# Side-chain substitutions in a minibinder against a Sphingomonas MPN domain-containing protein

Target, the MPN domain-containing protein: MQHQRAELPARITGSAEAESFFTSCFSDCDPTVENLFVAHLDSQARCLHLSRHIGDACSTDFPLRTIVATAASLGTAGLVLAHNHPSGDSRPSLSDFRATKKLCAVAEALDCFVLDHLVFGGGQCSSMRQLGVI

Starting binder, 94 residues: ELRFVLRDQDGNREEVDDEEAIEKLAEGGYTFYSPGEDQDGDWFLLLLYAQAYLRARRRLEESDDDDEDARRAYRRSRRAFRRARRRYRRAVRR

Modelled complex:
């Protein structure tokens, strides 16, 4: 059993880094199943924590309480979210948009900024912030 | 110069310089959308610095004239944001 050393966390500083980071996350997942990943970043964009939520995030209640509780506990400065669409359509749904906007509003009360929400599908990635939905 | 794209309450997008962006975000009625045309750099980090600056500015505006800590936090955050902006701008230039 190897002893884990303290190392500087990965930094997710922009779109390219986020896409690469989450592509790696999804590579270990069943592509026919929806997964939501939530990266909690500090003020230097270092990833403090990564959570994974399995299931249909589009039609199921977004894990708002869990995300908010974790952010408060960690002192999260920024959140980056990503989920996949097994259909291959990388466009956000209305449900994705509404859930993300709700998180944005609540996170602000914790001095926490939702930096982006990426949607993966068919080898493509779209950014909610670049699309202007958040 | 570094430009920010803001979204107003009607959903319209407006590209403004960084000084104007900070003023509009502080006044309300706008949300941050993206750093202009150049989205290849470390713009999450830039956003985090911008948000810290806005937070410190709001704290100062809500504080007494005697709140030295709020004044110091504001100046520190502004310097950090300006430094991050300069670094970002250099990184996305050809």
């Amino acid at each position: 059993m190897q002893h884990q050393r303290a190392e500087l966390p990965a930094r997710i500083t922009g779109s390219a880094e986020a896409e690469s980071f989450f592509t790696s996350c999804f590579s270990d997942c069943d592509p026919t199943v929806e997964n939501l990943f939530v990266a909690h970043l500090d003020s230097q964009a270092r990833c403090l924590h990564l959570s994974r939520h399995i299931g249909d995030a589009c039609s199921t209640d977004f894990p708002l309480r869990t995300i908010v509780a974790t952010a408060a506990s960690l002192g999260t400065a920024g959140l980056v979210l990503a989920h996949n669409h097994p259909s291959g359509d990388s466009r956000p749904s209305l449900s994705d948009f509404r859930a993300t906007k709700k998180l944005c509003a609540v996170a602000e009360a914790l001095d926490c900024f939702v930096l982006d929400h990426l949607v993966f599908g068919g080898g493509q990635c779209s950014s909610m912030r670049q699309l202007g939905v958040i | 110069e570094l430009r920010f794209v803001l979204r107003d309450q009607d959903g319209n997008r407006e590209e403004v310089d960084d000084e104007e962006a900070i003023e509009k975000l502080a006044e309300g009625g706008y949300t941050f959308y993206s750093p202009g045309e150049d989205q290849d750099g470390d713009w999450f980090l830039l956003l985090l610095y911008a948000q810290a600056y806005l937070r410190a500015r709001r704290r100062l505006e809500e504080s007494d004239d005697d709140d030295e800590d709020a004044r110091r936090a504001y100046r520190r955050s502004r310097r950090a944001f300006r430094r991050a902006r300069r670094r970002y701008r250099r990184a996305v230039r050809r």

In the starting complex, the binder's second helix lay across a nonpolar patch formed by target Val80, Phe113 and Leu115. Its first residues hydrogen-bonded to the backbone of target Thr13, and a later turn approached target Asp111. All structures and outcomes were computed rather than measured, so the predicted effects on binding may be mistaken.

Each variant was built on the best design so far, called the template, and compared with it. Residues belong to the binder unless marked as the target's.

## 1. Phe44→Leu + Leu45→Phe + Tyr49→Leu

Phe44 nestled among target Ile12, Thr13, Gly14, Val80 and Leu115. Leu45 and Tyr49 both met target Gln44. The variant's predicted grip loosened. The binder shifted, Leu44 fell short of target Ile12 and Val80, and Leu49 made no hydrogen bond. An underfilled pocket was one plausible cause.

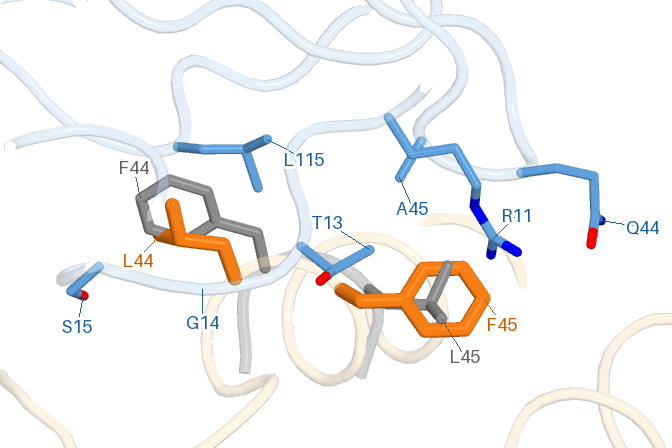
Phe44→Leu + Leu45→Phe near target Thr13, Gln44 and Leu115, with old side chains gray, new ones orange and target residues blue. Here and below, any dashes link polar atoms that lie close in one sampled model; the text goes by what most predictions agree on, which may be fewer bonds.

## 2. Arg7→Thr + Asp42→Gly + Tyr49→Trp

Arg7 lay near the similarly charged target Lys101, while Asp42 and Tyr49 hydrogen-bonded to target Thr13 and Gln44, respectively. Here the substitutions kept predicted binding about steady. Both bonds disappeared, but Thr7 rested against target Gly132. New packing and relief from repulsion may have offset the losses.

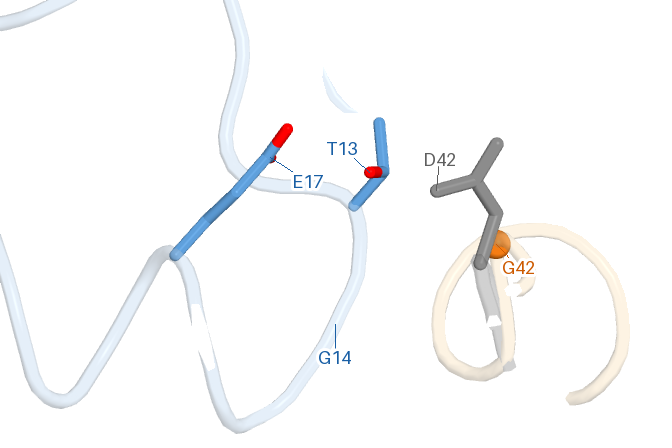
Asp42→Gly beside target Thr13, Gly14 and Glu17.

## 3. Arg7→Met + Gln39→Arg + Gln51→Arg

Arg7 neighbored target Lys101, Gln39 touched target Gln130, and Gln51 lay on target Phe113. These substitutions seemed inconsequential for modelled binding. Arg51 formed a salt bridge with target Glu108, but Tyr49 and Arg55 each lost a hydrogen bond, perhaps an even trade.

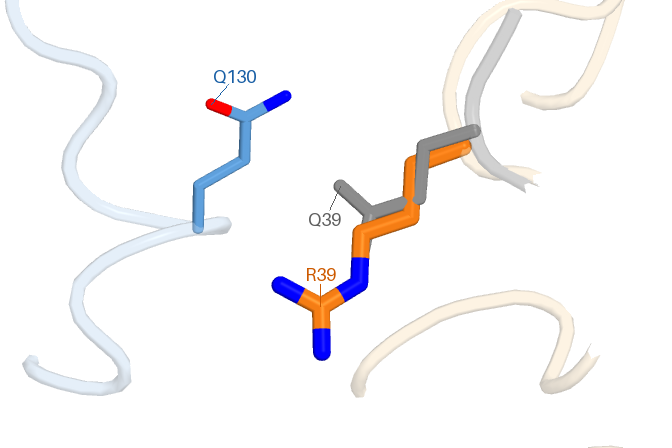
Gln39→Arg beside target Gln130.

## 4. Arg7→Glu + Asp42→Lys

Arg7 and Asp42 each sat near a like charge, target Lys101 and Glu17, respectively. With both reversed, the computed grip slackened. Neither new residue formed a salt bridge, and positions 42 and 45 lost their hydrogen bonds to target Thr13. Complementary charges apparently offered little without close pairing.

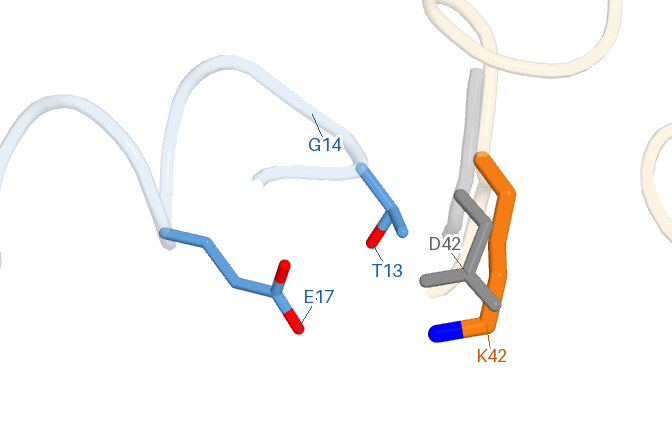
Asp42→Lys near target Thr13 and Glu17.

## 5. Phe44→Val + Leu45→Glu + Leu48→Glu

Phe44 filled its pocket, Leu45 lay against target Thr13, and Leu48 covered target Ala45, Ala77 and Leu115. The substitutions lowered predicted binding. The binder docked differently, with both glutamates largely out of contact. Burying carboxylates against a nonpolar surface is costly, which probably compounded the loss of the ring.

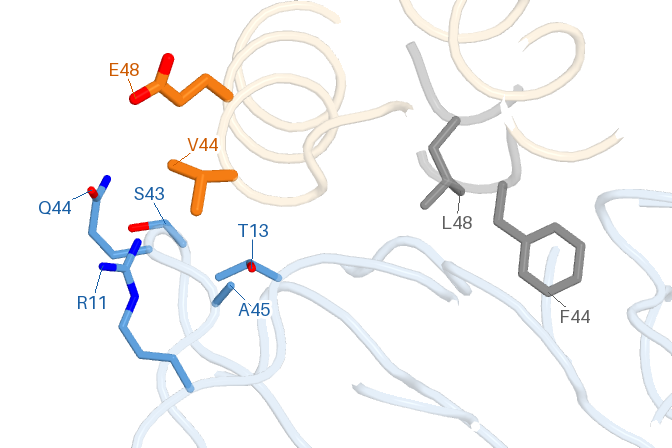
Phe44→Val + Leu48→Glu near target Thr13, Ser43 and Gln44, with the old binder overlaid on the new pose.

## 6. Arg7→Glu + Arg55→Asp

Arg7 was near target Lys101, and Arg55 hydrogen-bonded to the backbone of target Asp111. The pair appeared highly unfavorable to predicted binding, and no reliable pose emerged. Glu7 had accompanied a milder loss in variant 4, so suspicion fell on Asp55, which would bring negative charge toward an acidic surface.

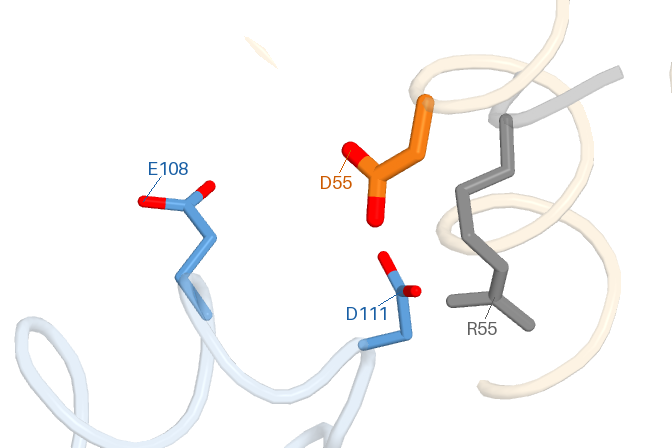
Arg55→Asp near target Glu108 and Asp111.

## 7. Gln39→Asn + Leu45→Tyr + Leu47→Tyr

Gln39 touched target Gln130, Leu45 met target Thr13 and Gln44, and Leu47 spanned target Phe113 and Leu115. The modelled grip weakened. Tyr45 hydrogen-bonded to target Arg11, but Tyr47 left target Leu115 and Trp43 lost its backbone bond to target Thr13. The bulkier rings may have unseated the helix.

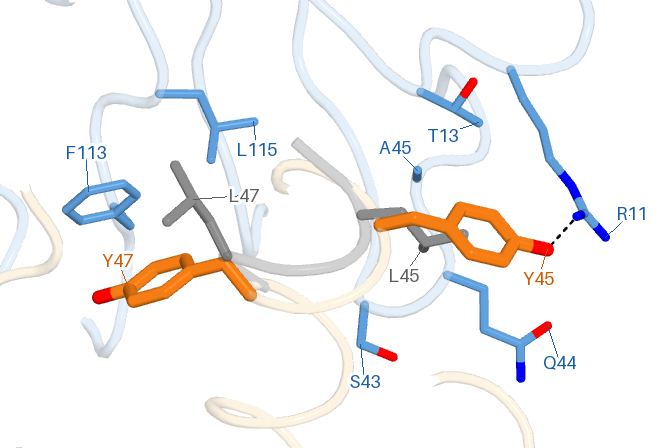
Leu45→Tyr + Leu47→Tyr near target Arg11, Thr13, Phe113 and Leu115.

## 8. Gln39→Trp + Phe44→Val + Arg58→Leu

Gln39 rested on target Gln130 and Phe44 occupied the pocket, while Arg58 had no lasting contact. Here predicted binding fell. Val44 reached neither target Ile12 nor Val80 and lost the backbone bond to target Thr13, again suggesting that a small side chain served this pocket poorly.

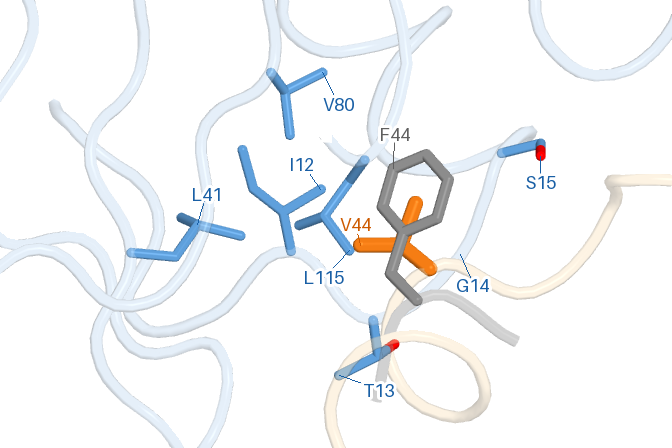
Phe44→Val among target Ile12, Thr13, Val80 and Leu115.

## 9. Leu45→Val + Gln51→Tyr

Leu45 contacted target Thr13 and Gln44, and Gln51 lay on target Phe113. The pair seemed favorable to computed binding and entered the template. In a shifted pose, Val45 retained target Gln44 and Asp42 formed a salt bridge with target Arg11. Tyr51 packed against target Phe113 and hydrogen-bonded to target Arg129, a dual role that may have explained part of the gain.

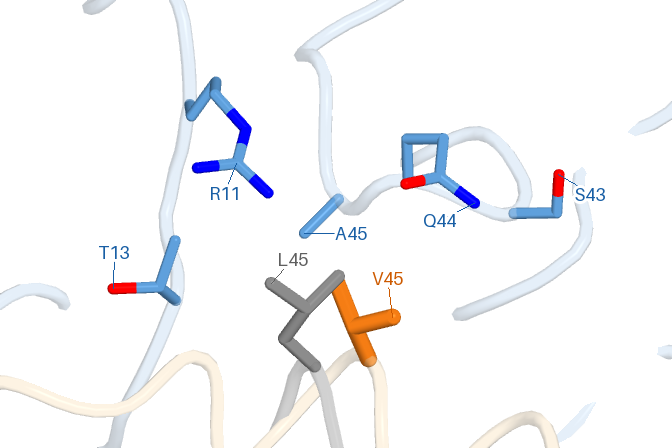
Leu45→Val near target Thr13, Gln44 and Ala45.

## 10. Gly36→His + Asp42→Leu

Gly36 grazed target Gln130, and Asp42 paired with target Arg11. The predicted grip loosened. His36 found no partner, and Leu42 touched target Thr13 but could not replace the salt bridge, a likely contributor to the decline.

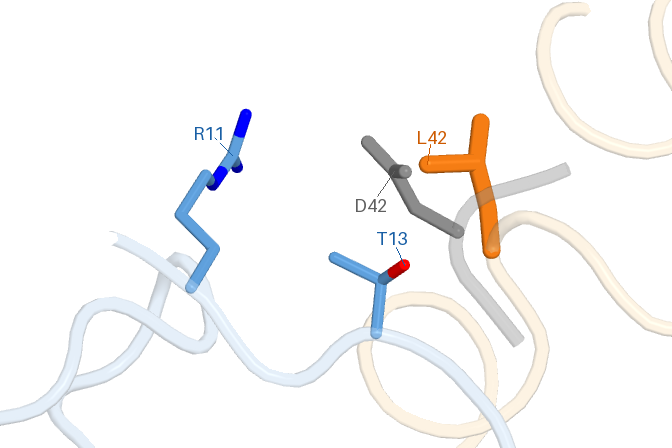
Asp42→Leu beside target Arg11 and Thr13.

## 11. Gly36→Tyr + Leu47→Ile

Gly36 only brushed the target, whereas Leu47 packed against target Leu115 and Arg129. The substitutions reduced expected binding. The binder shifted, Ile47 met target Phe113 instead, and the Asp42 salt bridge broke. Either isoleucine's branching near the backbone or the loss of a flexible glycine could have been responsible.

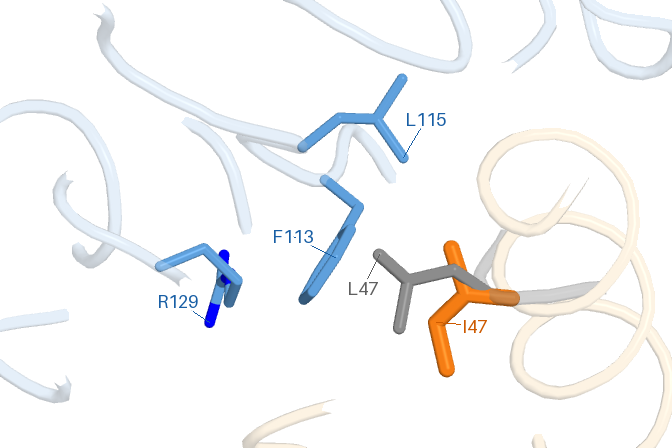
Leu47→Ile near target Phe113, Leu115 and Arg129.

## 12. Gln39→Tyr + Tyr51→Met + Ala52→Leu

Gln39 and Ala52 made glancing contacts, while Tyr51 engaged target Phe113 and Arg129. The set appeared to matter little for predicted binding. Met51 kept the packing without the hydrogen bond, and Leu52 reached target Asp111 and Phe113, possibly compensating.

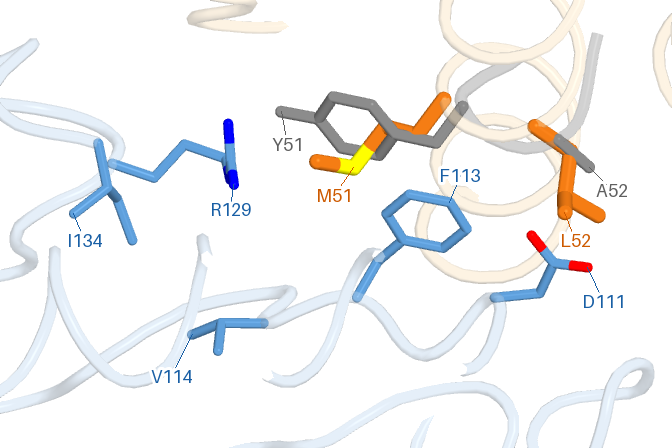
Tyr51→Met + Ala52→Leu near target Asp111, Phe113 and Arg129.

## 13. Asp42→Tyr + Leu48→Ser + Arg55→Gln

Asp42 and Arg55 formed salt bridges with target Arg11 and Asp111, respectively, and Leu48 covered target Ala77, Phe113 and Leu115. The modelled grip loosened greatly. The binder adopted another pose, with Ser48 and Gln55 disengaged. Removing central packing and both flanking ion pairs probably left too little support.

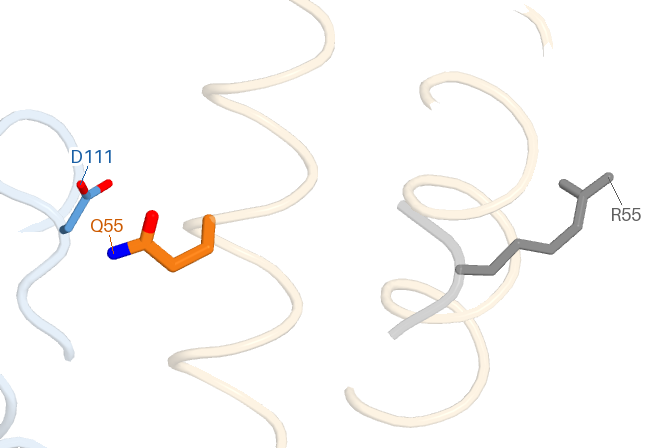
Arg55→Gln near target Asp111, with the old binder overlaid on the new pose.

## 14. Tyr33→Gln + Gly36→Tyr + Phe44→Leu

Tyr33 and, faintly, Gly36 touched target Gln130, while Phe44 filled the pocket. Here the substitutions lowered predicted binding. Gln33 gained a hydrogen bond to the backbone of target Gln130, but Leu44 again missed target Ile12 and Val80, consistent with a need for the larger ring.

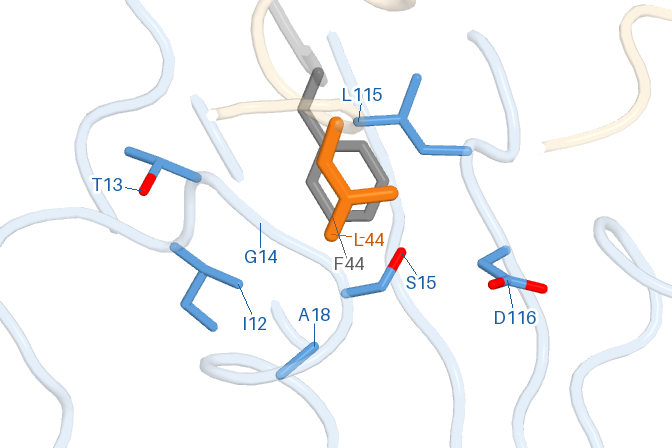
Phe44→Leu among target Ile12, Thr13, Gly14 and Leu115.

## 15. Gln9→Ala + Ser34→Ala + Phe81→Leu

Ser34 skimmed target Arg129 and Gln130, and the other two residues had no stable contact. The set seemed favorable to modelled binding and was carried into the template. None of the new side chains engaged the target, and the contacts did not explain the gain.

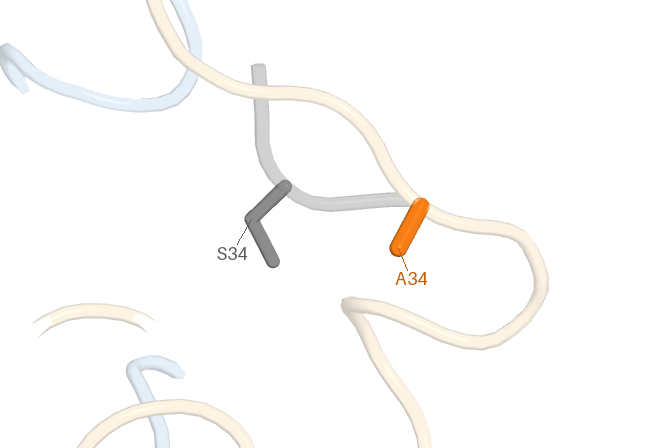
Ser34→Ala, with the old binder overlaid on the new pose and no target residue near enough to draw.

## 16. Asp18→Glu + Val45→Pro + Ala52→Arg

Asp18 made no steady contact, Val45 touched target Gln44, and Ala52 brushed target Phe113. The predicted grip weakened. Pro45 met target Ala45, Arg52 made only fleeting contacts, and Arg59 lost a salt bridge to target Asp111. The added arginine may have displaced its neighbor without finding a firm hold itself.

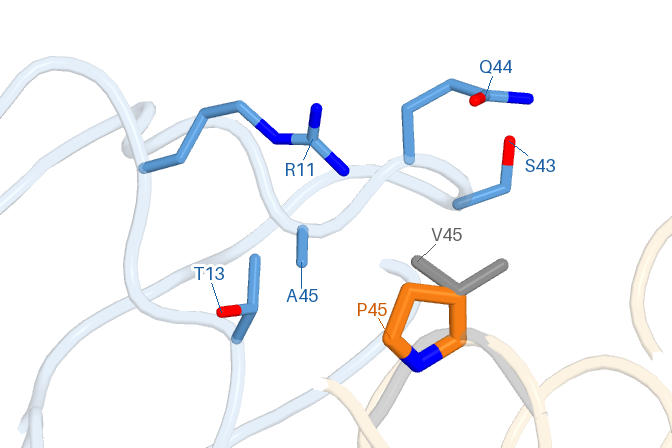
Val45→Pro near target Ser43, Gln44 and Ala45.

## 17. Asp40→Gly + Val45→Pro + Ala52→Arg

Loop residue Asp40 had no steady partner, and Val45 and Ala52 lay by target Gln44 and Phe113 as before. Here predicted binding rose, and the variant became the template. Pro45 packed against target Gln44 and Ala45. Arg59 again lost its salt bridge, but Arg52 now hydrogen-bonded to the backbone of target Asp111.

The variant differed from the previous one only at positions 18 and 40, neither in steady contact. Glycine may have let the loop relax and the helix settle, proline being well tolerated in a first helical turn, although a penalty from Glu18 could not be excluded.

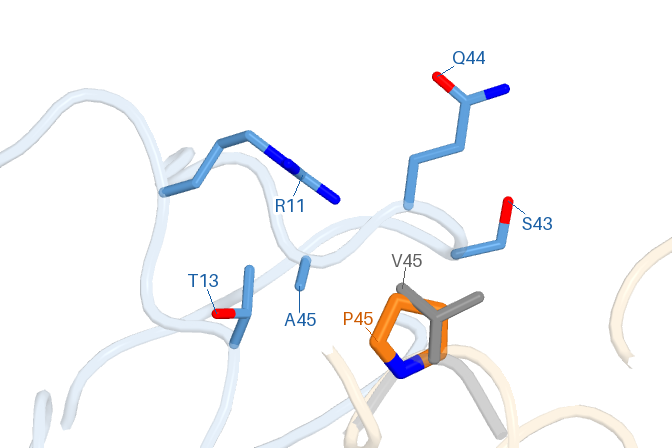
Val45→Pro beside target Thr13, Gln44 and Ala45.

## 18. Tyr33→Phe + Leu48→Thr

Tyr33 rested on target Gln130, and Leu48 contacted target Ser43, Ala77, Gly78, Phe113 and Leu115. The pair appeared strongly unfavorable to computed binding. The binder shifted, Phe33 lost contact, and Thr48 merely grazed target Ser43. Threonine was probably too short and polar for this patch.

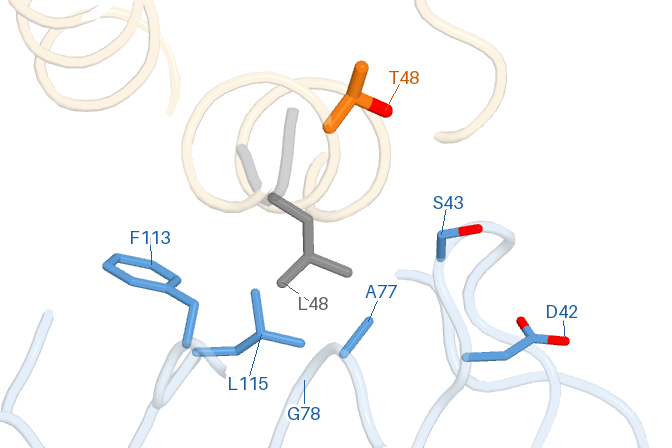
Tyr33's partner substitution, Leu48→Thr, near target Ser43, Ala77, Phe113 and Leu115.

## What the target wants from a binder

Variant 17 was the best design overall, with a confidently modelled interface and predicted binding far better than at the start. It carried Gln9→Ala + Ser34→Ala + Asp40→Gly + Leu45→Pro + Gln51→Tyr + Ala52→Arg + Phe81→Leu.

Final sequence: ELRFVLRDADGNREEVDDEEAIEKLAEGGYTFYAPGEDQGGDWFPLLLYAYRYLRARRRLEESDDDDEDARRAYRRSRRALRRARRRYRRAVRR

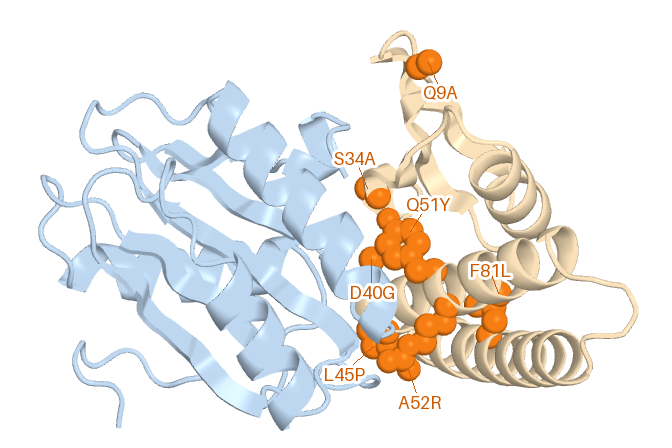
The final complex, with the target pale blue, the binder pale orange and side chains that differ from the start as orange spheres.

Because substitutions came in groups, the roles of single residues remained inferences. The predictions favored a helix with a large aromatic ring at position 44, reaching target Ile12 and Val80, and leucines at 47 and 48 over the patch around target Leu115. Backbone hydrogen bonds from Trp43 and Phe44 to target Thr13 secured its start, where position 45 accepted compact valine or proline.

Around that core, they favored Asp42 opposite target Arg11, a sizable side chain such as tyrosine at 51 against target Phe113, and Arg55 facing target Glu108 and Asp111. Arg52 helped form the best interface only in the company of Gly40.

The predictions argued against smaller residues at 44, polar or charged residues at 48, tyrosine or isoleucine at 47, bulky replacements for Gly36, and removal of the positive charge at 55.